Changes to a minibinder against a Fusobacterium MerR family regulator

A tyrosine on a target helix marked the site, the first in a run of aromatic side chains with acidic residues nearby. The target was a MerR family transcriptional regulator from Fusobacterium, possibly a single domain of it, and the binder was a helical protein of 73 residues. All structures and effects on binding were computed, and none was measured.

Target sequence: MKKLYKIGDISKLYNISNDILRYYEKIGLLIPDVRGENGYRYYSESQLWKLNNIRSLRNLGVSLNEIIDFLNTRSIKKTKEMIKFQLKKIDENLRELLKLKEELELKKENIRYFEHFSDYEIPRIKYYPKRYILLKNGKFKDENEINLELKKLKRKSEEDNDFIFTESEIGTVIKLEEWEKGNYSDYIGTFIITNEIKENFLDEGEYLTYFFSGDYINLSKHYKKLKEFIRENNYRVCGNIIELYHIEMHITENKEEYVTEIQIPLEKK

Starting binder: GVTAEEVDAHLAYKRFARAARALREAGRDRPRLERRERRVKAALEELAEGGDATPISRRITRRDMRVMELLAQ

In silico complex, binder last:
């Protein structure tokens, strides 16, 4: 005699609600083999096989309508097509997991380099090529507003496919005129550096580069030192000032661990 | 400690690694491939100009090597 299972037994065995099993019956996906005298639903071992297939295909992201079509019109041709589709979905998932792994590896190395960084508060002159950016213009009151806008920019770049979980080079722009007045907190924009050609960019040229650690409370001291360095070496500031945040609030709650790089575009007098 | 030059090389490697991944994922779309090849070449030039990036050769993965081989053709 065939062993039969009540709907509750199936529900417990497969961790599927009775309501879902009733819904599967309603749409023709999994129909009980036997109805008892009292109207109770009973399932056979072959129904359990069918349920296993339904669960497997659902876990791979196959729609219920596709599963119904496959199970009701099976053929060698249809089975080959379903297997090909499942393999494609697995390949897509593997690519996404590899991408995430590569980004986490880069993030780990980025943290390791800055964790051991030692060349703080040393002005350097360095040439940079044109660097494309995703820019959000706007006046920001504080660090929290900046971080919110950076999150929006990251979400925007995710539609461009390759940046879903990247730890991007992020920064802010200070207008030259405000910076000259000593207003170092009046940001006019926030940005993420991108490898893609975009409408906005940081100009090619020579930059004063300068790293500091810790909270931003000493920012004016750093800029005073840099203004003196620029004057003493006969340079002129020729564009807006850039702050790049290498270690910041997304990485640590400890402000002593922050690492910030100032970049000031220069030209010889 | 880690010097500014070592950080420069690290940041250049980061840009190269991202460009190389984008190139591997471009498929058969020829204009997309060409854009990504240009980015990888630019990132390689930046990496070479980074000077004494001592452990860069140790960071080059098999996937990175494959991209370099494609660019050498």
């Amino acid at each position: 005699m065939k062993k039969l299972y009540k709907i509750g037994d199936i529900s417990k065995l497969y961790n599927i609600s009775n309501d879902i099993l009733r819904y599967y019956e309603k749409i023709g996906l999994l129909i009980p083999d036997v109805r008892g005298e009292n109207g109770y639903r009973y399932y056979s071992e072959s129904q359990l096989w069918k349920l296993n297939n339904i669960r497997s295909l659902r876990n791979l992201g196959v729609s219920l309508n596709e599963i119904i079509d496959f199970l009701n019109t099976r053929s060698i041709k249809k089975t080959k097509e379903m297997i090909k589709f499942q393999l494609k979905k697995i390949d897509e998932n593997l690519r996404e997991l590899l991408k995430l792994k590569e980004e986490l590896e880069l993030k780990k190395e980025n943290i390791r380099y800055f964790e051991h960084f030692s060349d703080y508060e040393i002005p350097r002159i360095k040439y940079y090529p044109k660097r494309y950016i995703l820019l959000k213009n706007g006046k920001f009151k504080d660090e929290n507003e900046i971080n919110l806008e950076l999150k929006k920019l990251k979400r925007k770049s995710e539609e461009d496919n390759d940046f879903i979980f990247t730890e991007s080079e992020i920064g802010t722009v200070i207008k030259l005129e405000e910076w000259e007045k000593g207003n170092y907190s009046d940001y006019i924009g926030t940005f993420i550096i991108t490898n893609e050609i975009k409408e906005n960019f940081l100009d090619e040229g020579e930059y004063l580069t300068y790293f500091f650690s810790g909270d931003y409370i000493n920012l004016s001291k750093h800029y005073k030192k840099l203004k003196e360095f620029i004057r003493e070496n006969n340079y002129r500031v020729c564009g807006n000032i850039i702050e790049l945040y290498h270690i910041e609030m997304h990485i640590t709650e400890n402000k002593e661990e922050y690492v910030t790089e100032i970049q000031i575009p220069l030209e010889k007098k | 400690g880690v010097t500014a030059e070592e950080v420069d090389a690290h940041l250049a490697y980061k840009r190269f690694a991202r460009a190389a991944r984008a190139l591997r994922e471009a498929g058969r779309d020829r204009p997309r491939l060409e854009r990504r090849e240009r980015r990888v070449k630019a990132a390689l030039e930046e990496l070479a100009e980074g000077g004494d990036a001592t452990p860069i050769s140790r960071r080059i993965t098999r996937r990175d090597m494959r991209v370099m081989e494609l660019l050498a053709q």

The binder's first helix made most of the contacts. Near its beginning, V7 lay against the target's F114, F117 and F211, and H10 against the tyrosine, target Y113. Farther along, binder arginines paired with the target's E102, E103 and E169.

The first variant, V2F with E25A, was predicted to be neutral. In the binder's opening loop, phenylalanine kept valine's backbone hydrogen bonds to the target's H116 and S118, while trading contact with F117 for R112. Binder E25, in the first helix, had only grazed target K99, and alanine made no lasting contact. Neither change was kept.

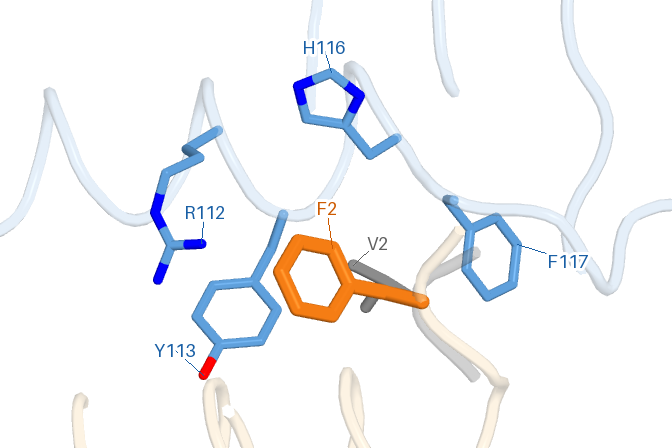
V2F beside target R112, Y113, H116 and F117, with the old side chain gray, the new one orange and target residues blue, as in all close-ups. Each close-up shows one of several predicted models, with close polar atoms joined by dashes; only those that persist from model to model count as bonds in the text.

E6R with D8K, both in the first helix, gave a poorer predicted binder, which could not be placed reliably on the target. Binder E6 had only brushed target Y113, but D8 had formed salt bridges with the target's R124 and K126. Lysine would bring a positive charge to that basic pair, a plausible cause, although it was not tested alone.

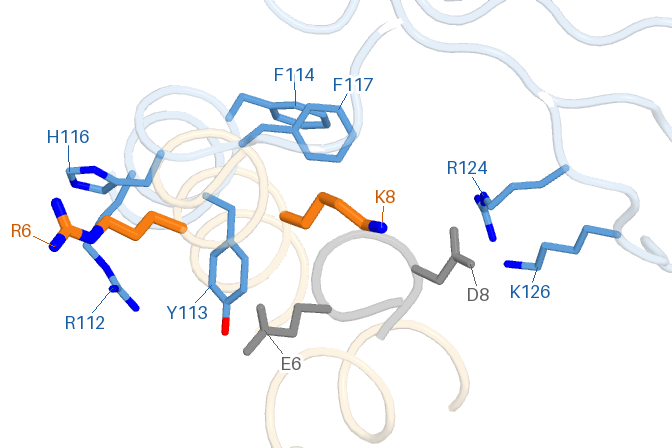
D8K and E6R laid onto the earlier pose, near target Y113, R124 and K126.

D8E with R18K left predicted affinity about the same and was not adopted. The longer acid at binder position 8 lost the salt bridges, but still touched target K126 and hydrogen-bonded to Y128, close to the like charge of E261. Midway along the first helix, K18 preserved arginine's salt bridge to target E103 and its hydrogen bond to the E167 backbone. Retaining both charges may have made the pair tolerable.

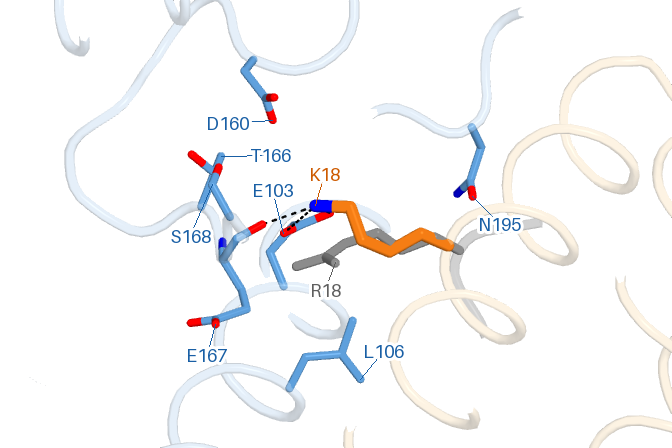
R18K among target E103, L106 and E167.

A4G with D8E was computed to be unfavorable, and no dependable pose emerged. Binder A4, at the start of the first helix, had nestled against the target's F117, D119 and R124. Glycine removes that methyl group and tends to loosen helices. Since D8E had been tolerated alongside R18K, suspicion fell on A4G, without proof.

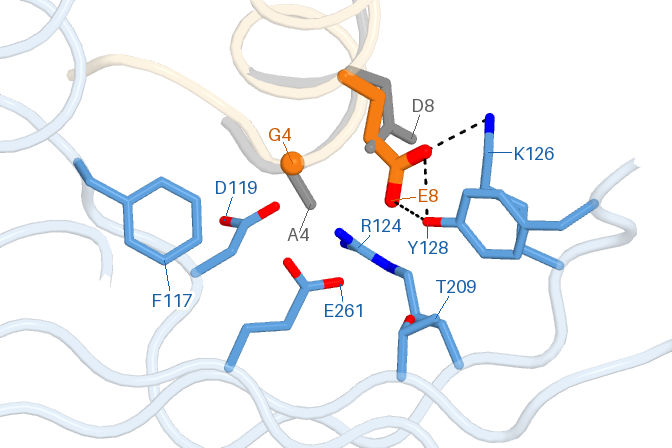
D8E and A4G near target F117, D119, R124 and K126.

With E5P and M68R, predicted affinity increased greatly. Neither original residue had held a steady contact. In the binder's third helix, R68 now hydrogen-bonded to the backbone of target T194 and lay against N195, while P5 just brushed target D119. Proline often suits the first turn of a helix, and here it also removed a negative charge near an aspartate. Binder L11 and M65 gained contacts with target H246 and P129, respectively. The credit could not be divided, and the pair was carried forward in the best design so far.

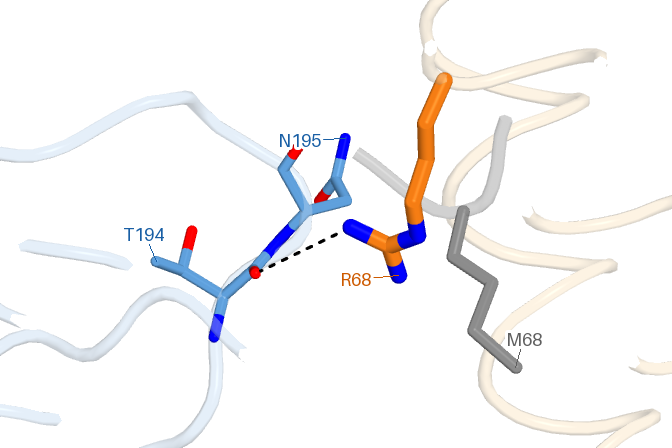
M68R beside target T194 and N195, with the old binder laid onto the new pose.

V7F was predicted to be strongly deleterious. Valine, in the first helix, had fitted among the target's Y113, F114, F117 and F211. Phenylalanine reached H246 but gave up F117, and binder L11 lost its contacts with target F114 and H246. The ring was probably too large for this hydrophobic patch and crowded out its neighbor.

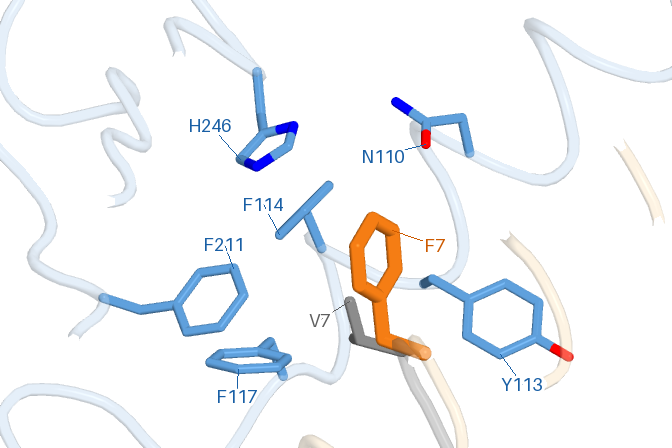
V7F among target Y113, F114, F117, F211 and H246.

Predicted affinity decreased with L71M, near the end of the third helix. Leucine had made only glancing contact with target N195, and methionine made none that persisted. So small a difference at the interface did not explain the result.

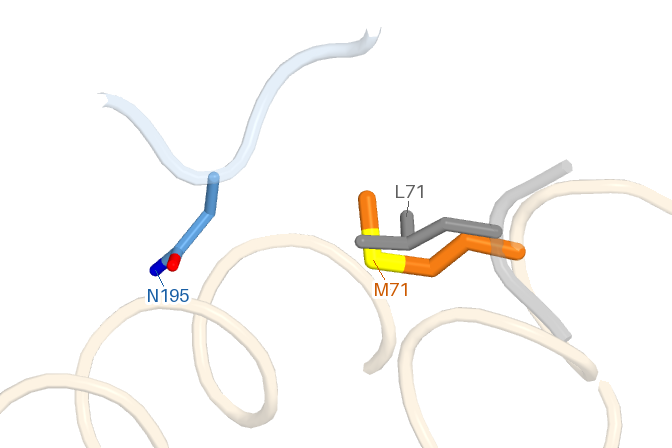
L71M near target N195.

V2E with A17F produced a much poorer predicted binder, whose position on the target was uncertain. Binder V2 had rested on the target's Y113 and H116, and A17, in the first helix, on L106. The earlier tolerance of phenylalanine at position 2 suggested room for a hydrophobic group, whereas glutamate put a charge against those rings. A bulky F17 might equally have held the helix away from the target.

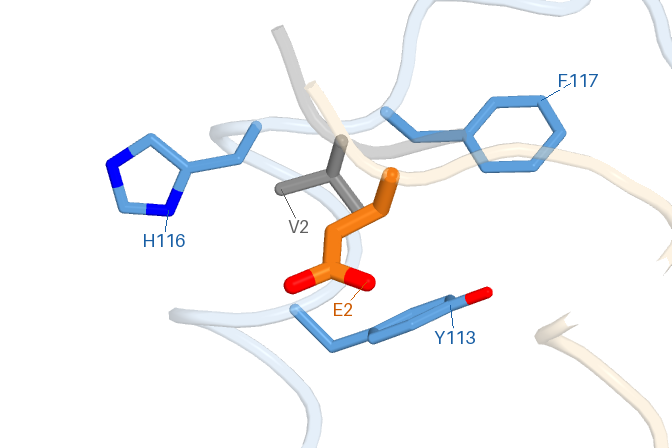
V2E beside target Y113, H116 and F117.

L11Q with R68N was computed to be highly unfavorable and yielded no trustworthy pose. Binder L11 had covered the target's F114 and H246, a surface that a polar amide would be expected to suit less well. Asparagine at binder position 68 was also much shorter than the arginine that had reached the backbone of target T194. This variant alone could not separate the two effects.

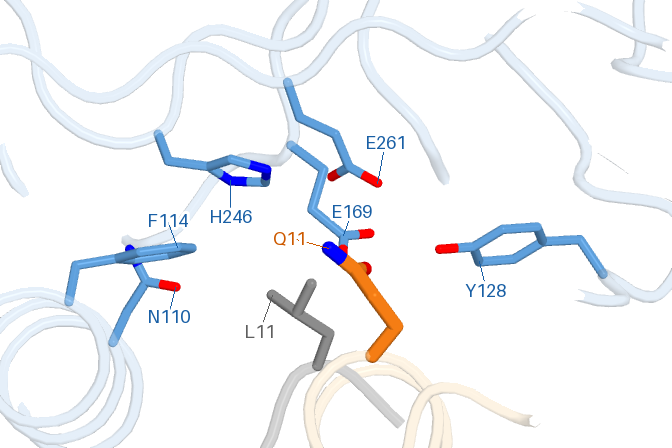
L11Q near target F114, Y128 and H246.

Predicted affinity fell sharply with K14Y and R24K, both in the first helix. Binder K14 had hydrogen-bonded to target N110 and formed a salt bridge with E167. Tyrosine lost both, although it still touched target L106 and E169. Lysine at binder position 24 failed to maintain arginine's salt bridge with target E102. Each change thus removed a link to the acidic surface, and either could have mattered.

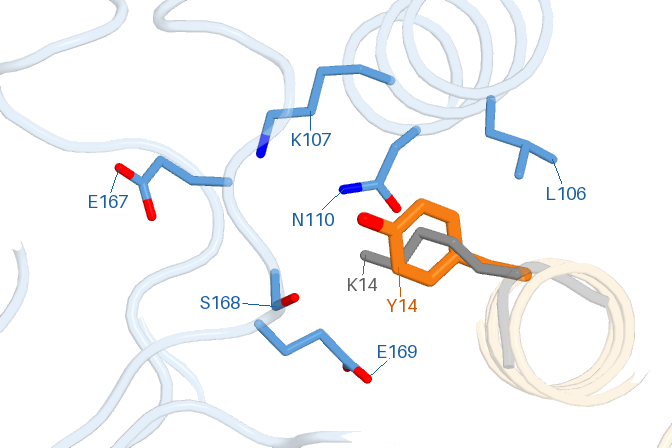
K14Y among target L106, N110, E167 and E169.

T3H with P5R was predicted to be very deleterious, and the complex could not be modelled with confidence. Binder T3, in the opening loop, had skimmed the target's F117, S118 and D119, and P5 had skimmed D119. Such light contacts explained little. Threonine often caps a helix and proline can help start one, so the loss may have come from the binder's local shape.

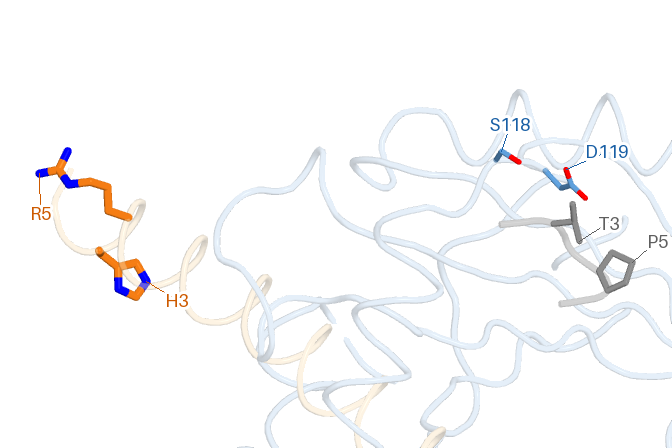
P5R and T3H laid onto the earlier pose, beside target S118 and D119.

A4R with V7P gave a far poorer predicted binder, again without a reliable pose. Arginine placed a long, positive side chain where alanine had sat close against target R124. Proline replaced the valine in the target's aromatic patch and lay far enough into the helix to risk distorting it. Either was a reasonable explanation.

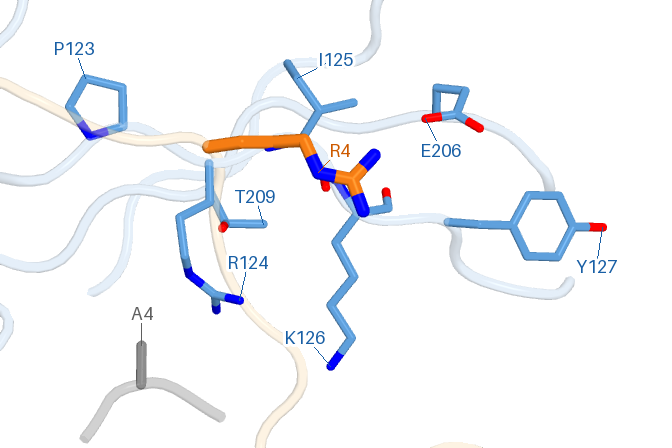
A4R laid onto the earlier pose, near target R124, I125 and K126.

R68N on its own was predicted to be neutral and was not kept. Asparagine lost the hydrogen bond to the backbone of target T194 and only grazed N195, while binder R15 regained a backbone hydrogen bond to that same target asparagine. The arginine's contacts therefore seemed dispensable. This pointed to L11Q as the main liability in the earlier pair, and hinted that the gain from E5P with M68R owed more to proline, or to removing methionine, than to adding arginine.

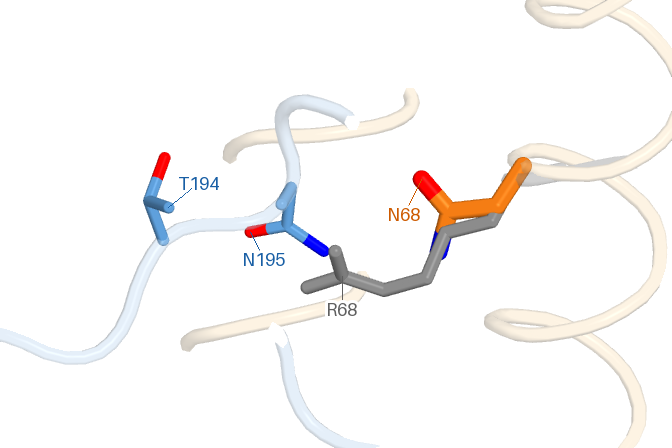
R68N beside target T194 and N195.

D64W, in the third helix, was predicted to be beneficial and became part of the best design so far. Aspartate had made no steady contact, whereas tryptophan hydrogen-bonded to target N195. The binder's R15 backbone and A19 also engaged that asparagine, and R68 reached the backbone of target K130. The indole offers a hydrogen-bond donor on a broad ring, and may have helped settle both helices against these target loops.

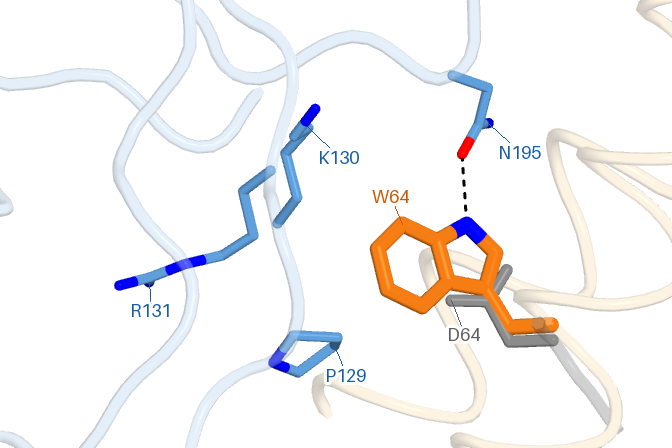
D64W among target P129, K130, R131 and N195.

R21K was computed to be strongly unfavorable. From the first helix, arginine had formed salt bridges with both E102 and E103 of the target, but lysine held only E103. Contacts between binder K14 and target L106, and between binder A72 and target I197, also disappeared. With charge unchanged, the likely difference was arginine's broad guanidinium group, which can span neighboring carboxylates.

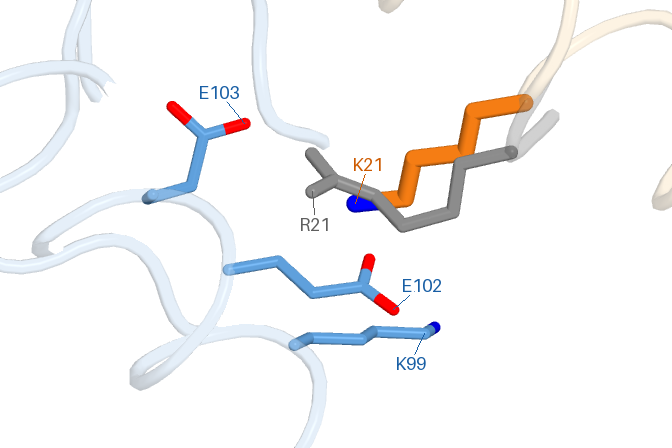
R21K beside target K99, E102 and E103.

T3F with R15W greatly decreased predicted affinity. In the first helix, tryptophan lay against the target's Y128, R131 and E169 but could not form arginine's salt bridge to E169, which binder K14 took up. In the opening loop, F3 made no lasting contact, and the neighboring V2 lost its hold on target Y113 and H116. Both variants that replaced T3 fared badly, consistent with a capping role, but neither isolated it.

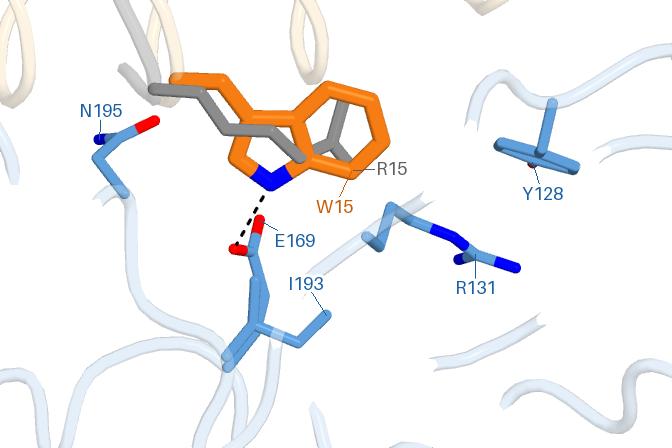
R15W among target Y128, R131, E169 and N195.

The best design overall carried E5P, D64W and M68R. It was a far better predicted binder than the starting design, with a confidently modelled interface.

Final binder: GVTAPEVDAHLAYKRFARAARALREAGRDRPRLERRERRVKAALEELAEGGDATPISRRITRRWMRVRELLAQ

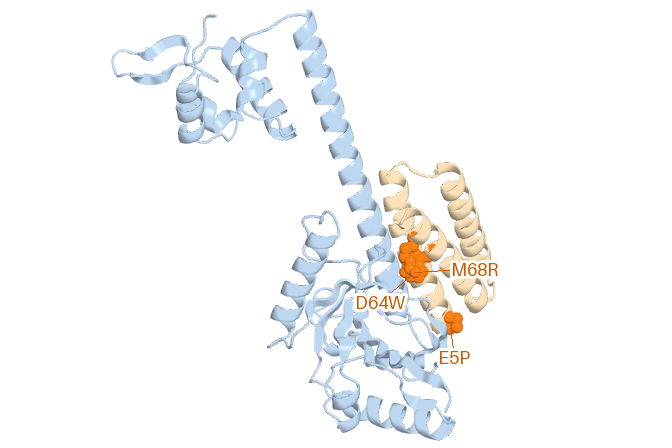
The final complex, with the target pale blue, the binder pale orange and side chains that differ from the start as orange spheres.

The predictions favored a binder that met the target's aromatic patch with hydrophobic side chains of modest size: valine at binder position 7, leucine at 11 and probably alanine at 4. Ahead of these, position 2 bonded through its backbone to target H116 and S118, and designs retaining T3 and P5 fared best. An acid at binder position 8 suited target R124 and K126. The target's acidic surface favored positive partners, most clearly arginine at binder position 21 for E102 and E103, with K14, R15, R18 and R24 supported less directly. In the third helix, the predictions favored tryptophan at 64 beside target N195 and leucine over methionine at 71, while 68 accepted arginine or asparagine.

The clearest things to avoid were a bulky ring at binder position 7, lysine at 21 and, by inference, a polar residue at 11. Paired changes also argued, less firmly, against reversing the charge at 8, putting a charge at 2, or placing aromatics at 3, 14, 15 or 17.